The target is a CZB domain-containing protein from Hydrogenimonas, possibly one domain of a longer chain. The binder is a nanobody, and its residues, like the target's, are numbered sequentially along the chain shown.

Target sequence: MKIDHIVFKSKAYTTVLNERSELVEEFSDHHSCRMGKWYYEGAGKRFFSHTKAYKAMEGPHATVHKMVLETIPCALEKNCLTHEKRELVVKNFSKMEEASNTLFKLIREMIREANADIIDIIEPMQKSA

Starting nanobody: EVQLVESGGGVVQPGGSLRLSCAASGSLANVINSAWYRQAPGKQRELVALIINKEIAGSADSVKGRFTISRVNAKDTVYLQMNSLRPEDTALYYCYMKFDIGGGDVKYWGQGTLVTVSS

The site is a helical surface with a loop beside it. Val24, Leu69, Ile72, Pro73 and Leu76 of the target offer greasy contact; Glu25, Glu26, Glu41 and Glu77 bring negative charge, and Lys37 a positive one. Ser28, Asp29 and Ser32 lie in the loop. On the starting nanobody, CDR2 residues Leu50, Ile52 and Ile56 cover much of the greasy patch, while CDR3 residues Tyr96 and Lys98 meet Glu25 and Asp100 pairs with Lys37. In CDR1, Ile32 rests on Ser28, and Asn33 hydrogen-bonds to the backbone of Glu25. Framework residues Leu47, Ala60 and Asp61 reach the end of the patch around Leu76.

No binding was measured: the structures and the outcomes alike are computed by a structure prediction model.

Each round starts from the best design so far.

## Round 1: I56V, S59G and K98L

The nanobody carrying I56V, S59G and K98L is predicted to bind the target far less readily, so the best design so far is unchanged. Before the change, Ile56 in CDR2 packs against Leu69 and Pro73, neighbouring Ser59 lightly meets Leu76 and Glu77, and Lys98 in CDR3 both forms a salt bridge with Glu25 and hydrogen-bonds to its backbone. The model finds no trustworthy placement for the variant, so its new contacts cannot be read. Leucine cannot replace lysine's charge, which may matter, but the three replacements are not separated here.

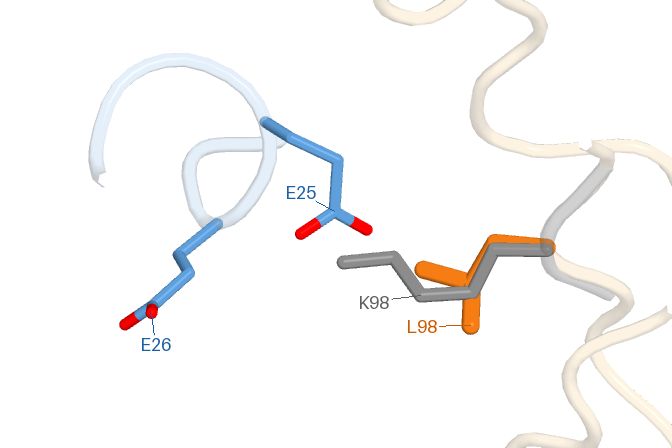
K98L, with the old side chain in gray, the new one in orange and target residues Glu25 and Glu26 in blue, laid onto the earlier pose. Here and below, any dashes link polar atoms that lie close in one sampled model; the text follows the consensus of the predictions, so the two can differ.

## Round 2: G58T

Under the G58T variant, interaction with the target is predicted to be favoured, and Thr58 is carried forward. Position 58 lies in CDR2, where glycine has no side chain and only grazes Leu76. Threonine packs on Pro73 and Leu76 and hydrogen-bonds to Glu77. Elsewhere, the binder's Asn33 gains a hydrogen bond to the backbone of Phe27. The likely reason is that a small side chain with both a methyl and a hydroxyl group suits a spot where greasy and polar target residues meet.

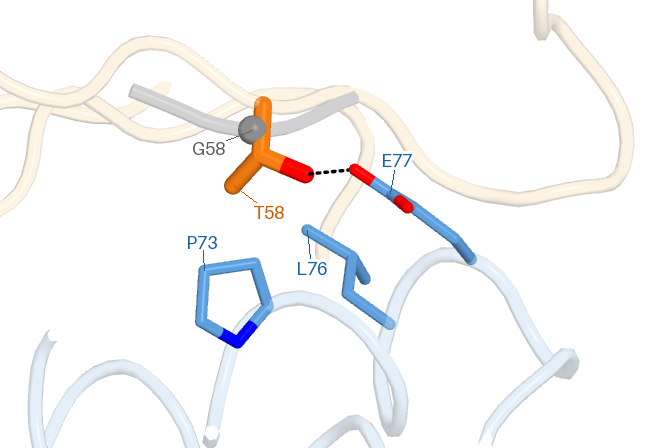
G58T beside target residues Pro73, Leu76 and Glu77.

## Round 3: Y96N

Y96N likely disfavors complex formation, according to the model, and Tyr96 stays. This CDR3 tyrosine packs on Glu25 of the target and hydrogen-bonds to it; asparagine, smaller and without a ring, only brushes it. The surroundings change too: Lys98 loses its salt bridge with Glu25, while the binder's Lys107 gains one and Ile32 settles on Ser28. Weaker contact with Glu25 may contribute, but the contacts do not show how much each change matters.

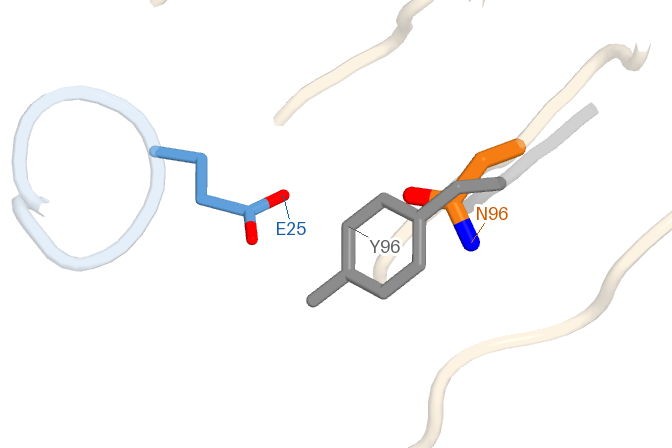
Y96N facing target residue Glu25.

## Round 4: L50G, N53E and Y96N

Our model suggests that L50G, N53E and Y96N together greatly hinder recognition of the target; none is kept. In the best design so far, Leu50 packs on Val24 and Glu25, Asn53 lies against Asp29 and Leu69, and Tyr96 holds Glu25. The variant has no reliable predicted pose. Y96N alone carries a smaller predicted penalty in Round 3, so the CDR2 replacements probably add to the loss. Glycine removes a greasy side chain, and glutamate brings negative charge near Asp29, but their shares remain unknown.

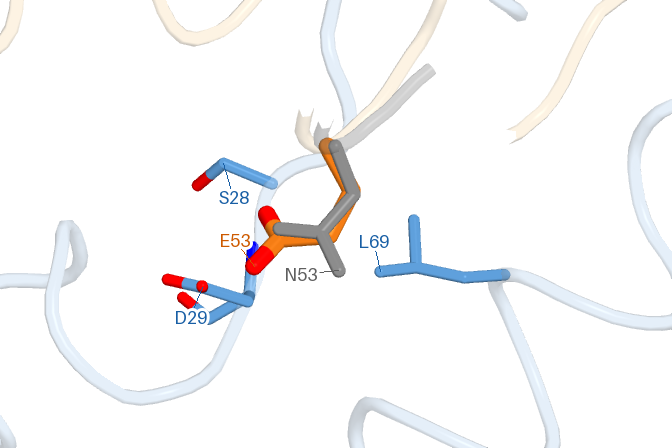
N53E near target residues Ser28, Asp29 and Leu69, laid onto the earlier pose.

## Round 5: K98I

With K98I, the association of this binder with the target seems, in the model, to deteriorate sharply, and Lys98 is retained. This time the replacement stands alone. Lys98 forms a salt bridge with Glu25 and a hydrogen bond to that residue's backbone. Isoleucine is uncharged and can make neither through its side chain, which probably accounts for much of the loss. The model gives no dependable pose from which to read substitute contacts.

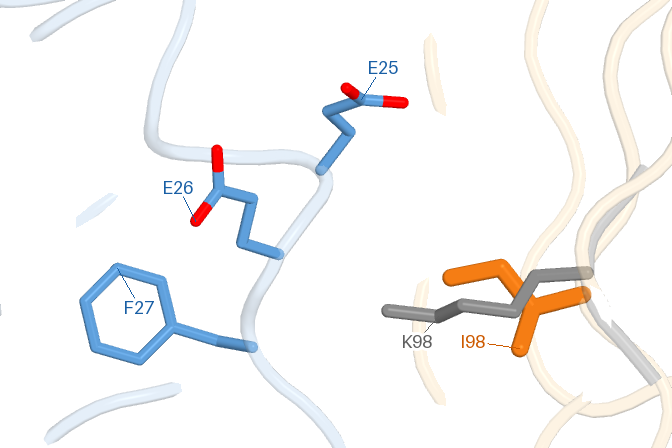
K98I near target residues Glu25, Glu26 and Phe27, laid onto the earlier pose.

## Round 6: Y96F

The nanobody with Y96F is predicted to bind the target about as before, and the best design so far keeps its tyrosine. Phenylalanine retains the aromatic ring and still packs on Glu25, but lacks the hydroxyl group, and the hydrogen bond to Glu25 disappears. The inference is that this bond adds little to predicted binding while the ring remains in place.

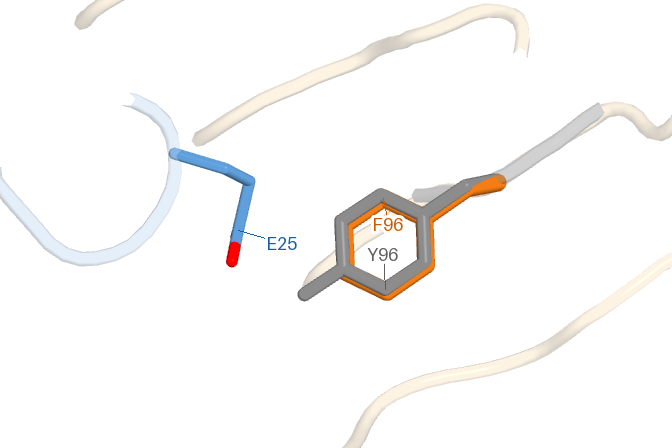
Y96F against target residue Glu25.

## Round 7: I52V, S59R and D100E

Under the combined I52V, S59R and D100E variant, interaction with the target is predicted to be strongly disfavoured, so all three are dropped. Ile52 sits on Leu69 and Ile72 in the greasy patch, Ser59 makes only light contact with Leu76 and Glu77, and Asp100 in CDR3 forms a salt bridge with Lys37. Valine is shorter than isoleucine, arginine far larger than serine, and glutamate keeps aspartate's charge on a longer side chain. With no confident placement, the contacts cannot say which replacement does the harm.

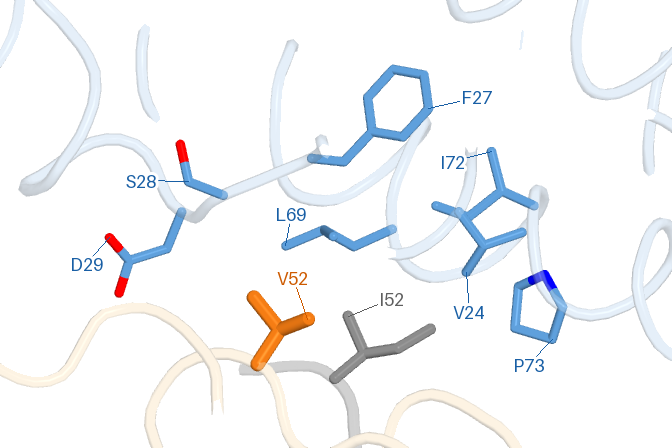
I52V among target residues including Leu69, Ile72 and Pro73.

## Round 8: I32V, I52L and G102Y

I32V, I52L and G102Y together likely favor complex formation, the model indicates, and all three are carried forward. Val32 touches only Ser32, whereas Ile32 also grazed Ser28. Leu52 keeps its hold on Leu69 and exchanges Ile72 for Pro73. In CDR3, Gly102 barely met Lys37, while Tyr102 packs on Glu41. Asn33 gains a hydrogen bond to Glu25, and the backbone of Ile101 gains one to Lys37. The added contact from Tyr102 may help, but the gain belongs to the set.

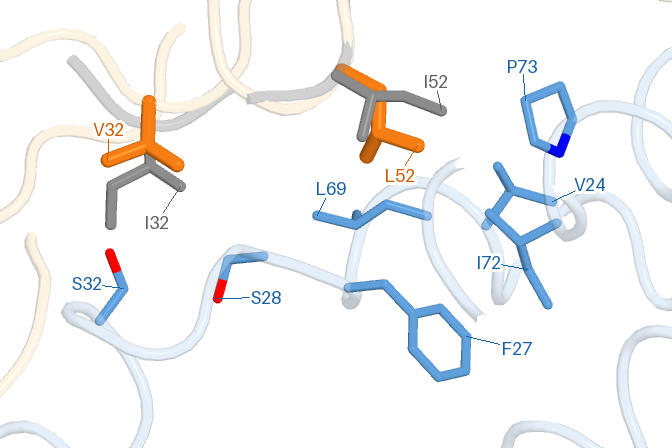
I52L and I32V near target residues including Ser32, Leu69, Ile72 and Pro73.

## Round 9: T58R, Y102R and G104Y

Our model suggests that T58R, Y102R and G104Y together hinder recognition of the target, and the best design so far stands. Arg58 still packs on Pro73 but loses the hydrogen bond that Thr58 makes to Glu77. Arg102 has no steady target contact where Tyr102 rested on Glu41, and Tyr104 touches Lys37 as lightly as Gly104 did. The backbone hydrogen bond from Ile101 to Lys37 also goes. Positive charge near these glutamates evidently does not ensure a salt bridge in the model.

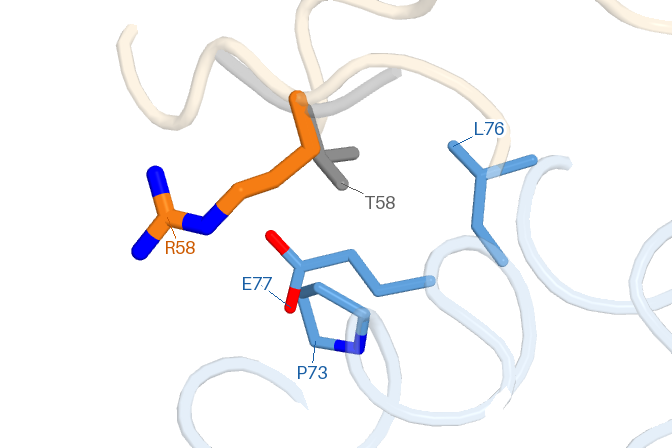
T58R beside target residues Pro73, Leu76 and Glu77.

## Round 10: Y96L, G103L and G104K

With Y96L, G103L and G104K, the association of this binder with the target seems, by prediction, to deteriorate, and none is adopted. Leu96 still packs on Glu25 but cannot make tyrosine's hydrogen bond. Leu103 gains packing on Lys37, while Lys104 makes no lasting contact; its charge matches that of Lys37, a plausible drawback. Lys98 and Lys107 pick up polar contacts with Glu26 and Glu25 respectively, but Asn33 loses its bond to Glu25 and Ile101 its backbone bond to Lys37. The effects cannot be separated.

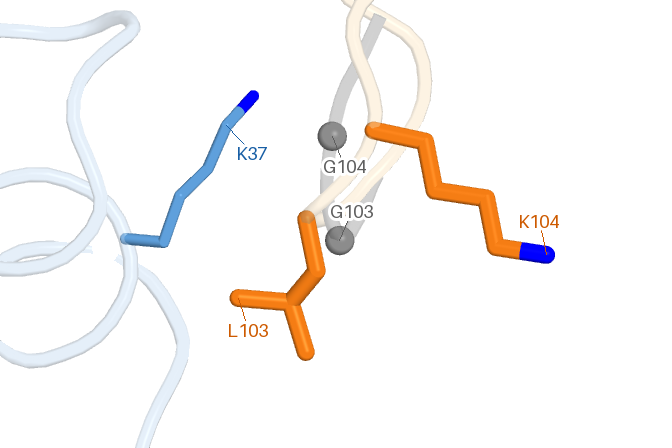
G103L and G104K near target residue Lys37.

## Round 11: I56L

The nanobody with I56L is predicted to bind about as readily as before; Ile56 remains in the best design so far. Both side chains pack on Leu69 from CDR2, and the backbone of Gly104 gains a hydrogen bond to Lys37. Leucine and isoleucine are similar in size and equally greasy, which probably explains why the exchange matters so little.

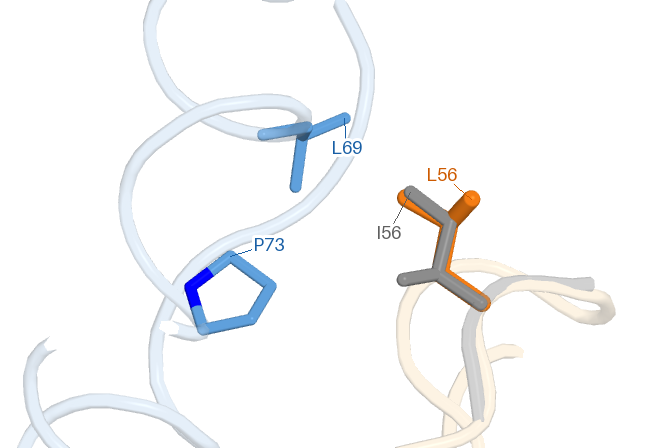
I56L near target residues Leu69 and Pro73.

## Round 12: I101L

Under the I101L variant, interaction with the target is predicted to be essentially unaffected, and Ile101 is kept. The backbone of Ile101 hydrogen-bonds to Lys37; with Leu101 that bond is absent, and Tyr102 next door no longer packs on Glu41. The contacts alone would suggest a loss, so they do not explain this result. Neither contact appears essential to the prediction.

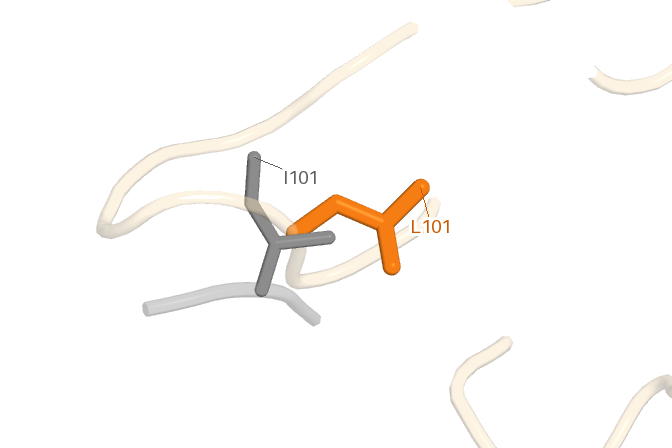
I101L in CDR3, with no target residue close enough to be drawn.

## Round 13: Y96N

Y96N, tried again now that positions 32, 52, 58 and 102 have changed, likely leaves complex formation about as it was, on the model's estimate. Tyr96 stays in the best design so far. Asn96 makes no steady contact with the target, Lys98 loses its salt bridge with Glu25, Asn33 loses its hydrogen bond there, and Leu52 drops its packing on Pro73. Lys107 gains a salt bridge with Glu25, perhaps offsetting part of this. Why the penalty of Round 3 fades is not clear from the contacts.

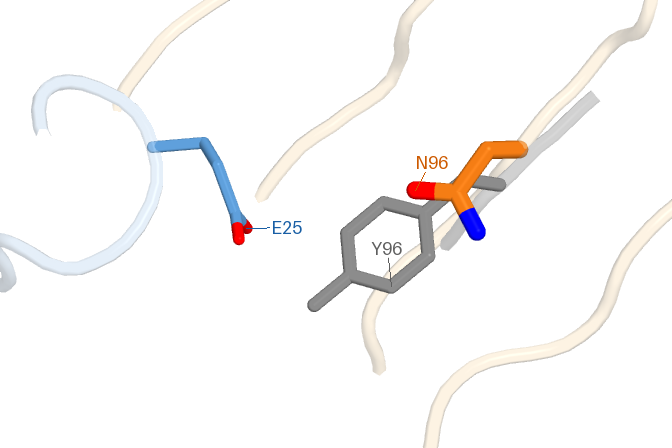
Y96N facing target residue Glu25 in the later design.

## Round 14: V32L, T58Y and G104Q

Our model suggests that V32L, T58Y and G104Q together severely hinder recognition of the target, and all three are set aside. Val32 lightly touches Ser32, Thr58 joins Pro73 to Glu77, and Gly104 lies close to Lys37. Every replacement is larger than the residue it displaces. Crowding, perhaps at position 58, is possible, but the variant has no pose firm enough to test the idea.

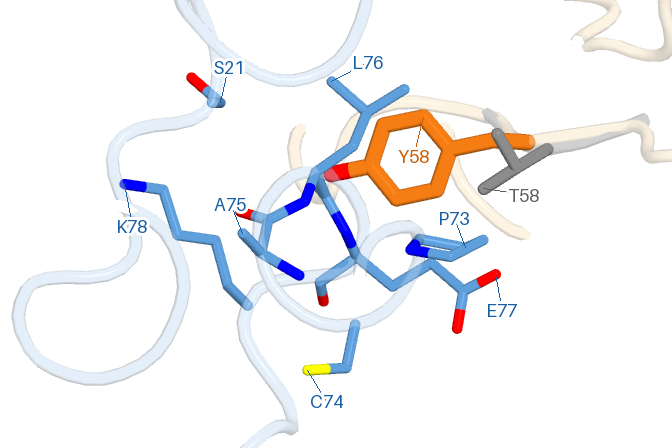
T58Y near target residues including Pro73, Leu76 and Glu77, laid onto the earlier pose.

## Round 15: L50F, T58L and Y102N

With L50F, T58L and Y102N, the association of this binder with the target seems, in the prediction, to deteriorate greatly, and the best design so far is retained. Leu50 packs on Val24 and Glu25, Thr58 on Pro73 with a hydrogen bond to Glu77, and Tyr102 on Glu41. Phenylalanine is bulkier than leucine, leucine cannot make threonine's hydrogen bond, and asparagine lacks tyrosine's ring. The predicted placement is too uncertain to assign the loss to any one of them.

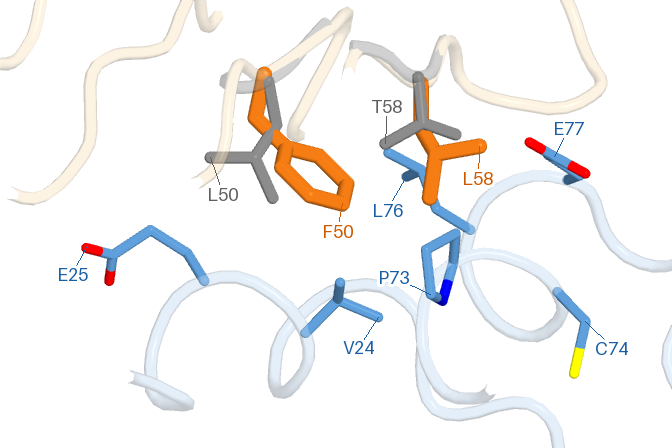
L50F and T58L near target residues including Val24, Glu25, Pro73 and Leu76, laid onto the earlier pose.

## Round 16: L52Y, D100T and Y102K

The nanobody with L52Y, D100T and Y102K is predicted to bind the target far less readily, and none of the three is kept. Here the binder shifts on the surface. Tyr52 packs on Phe27 and Leu69 and hydrogen-bonds to the backbone of Val24, but gives up Pro73. Thr100 only grazes Lys37, and Lys102 loses Glu41. New salt bridges from Lys98 to Glu26 and Lys107 to Glu25 do not rescue the prediction. Uncharged threonine cannot replace aspartate's salt bridge with Lys37, a likely part of the cost.

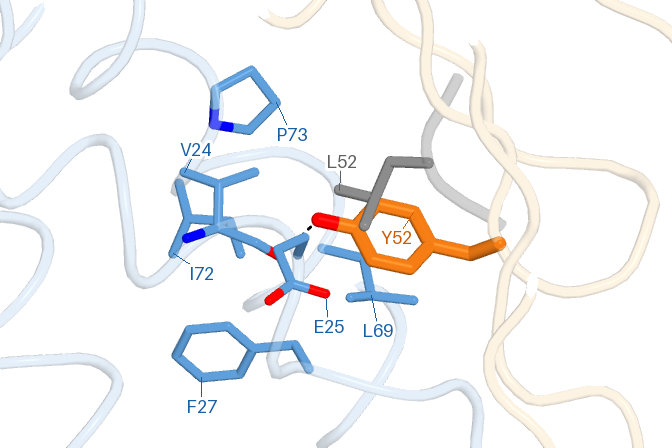
L52Y among target residues including Val24, Phe27, Leu69 and Pro73.

## Round 17: V32I, N53S and F99Y

Under the combined V32I, N53S and F99Y variant, interaction with the target is predicted to be favoured, and all three are carried forward. Ile32 returns to CDR1 and packs on Ser32, which Val32 only touched. Ser53 keeps a hydrogen bond to Asp29 but gives up asparagine's packing on Asp29 and Leu69. Residue 99 has no steady target contact before or after. Gly104 gains a backbone hydrogen bond to Lys37, while Asn33 loses one to Glu25. Fuller contact from Ile32 may help, but the contacts do not isolate a cause.

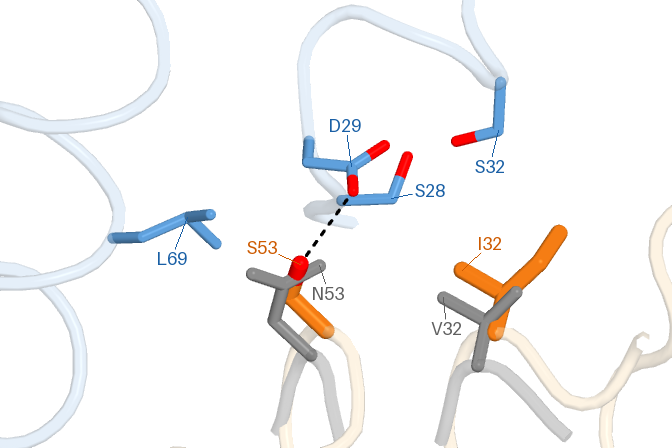
N53S and V32I near target residues Ser28, Asp29, Ser32 and Leu69.

## The final design

The design from Round 17 is the overall best, predicted to bind far better than the starting nanobody. It differs by I52L, N53S, G58T, F99Y and G102Y.

Final nanobody: EVQLVESGGGVVQPGGSLRLSCAASGSLANVINSAWYRQAPGKQRELVALILSKEIATSADSVKGRFTISRVNAKDTVYLQMNSLRPEDTALYYCYMKYDIYGGDVKYWGQGTLVTVSS

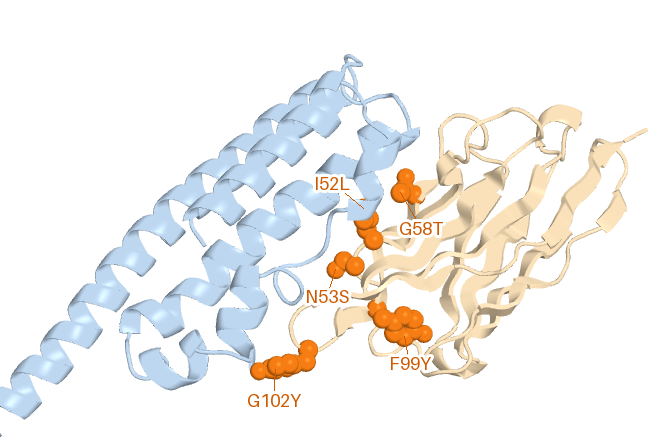
The whole final complex, with the target in pale blue, the binder in pale orange and the side chains that differ from the start as orange spheres.

## What this target wants from a binder

The predictions favor a greasy CDR2 surface over Val24, Leu69, Pro73 and Leu76 of the target. Leucine at 50 and leucine at 52 serve in the final design, and position 56 accepts isoleucine or leucine. Glycine or phenylalanine at 50, and valine or tyrosine at 52, appear only in combinations that fare badly, so they are best treated with caution. At 58, threonine has the clearest support: it improves the prediction alone, whereas arginine, tyrosine and leucine all occur in losing sets.

Lysine at 98 is the firmest charged requirement, since isoleucine alone is heavily penalised. Aspartate at 100 is a sensible partner for Lys37, though its replacements were never tested singly. Position 96 is more forgiving: phenylalanine is tolerated, and the effect of asparagine depends on the rest of the design. Tyrosine at 102 arrives in a favoured set, but its contact with Glu41 can vanish without predicted cost. Isoleucine at 32 and serine at 53 suit the final design, with their separate contributions unresolved.

The predictions therefore advise keeping Lys98, preserving the greasy CDR2 contacts and keeping position 58 small, with a hydroxyl group. They caution against adding bulk or charge merely because a target residue nearby seems to invite it.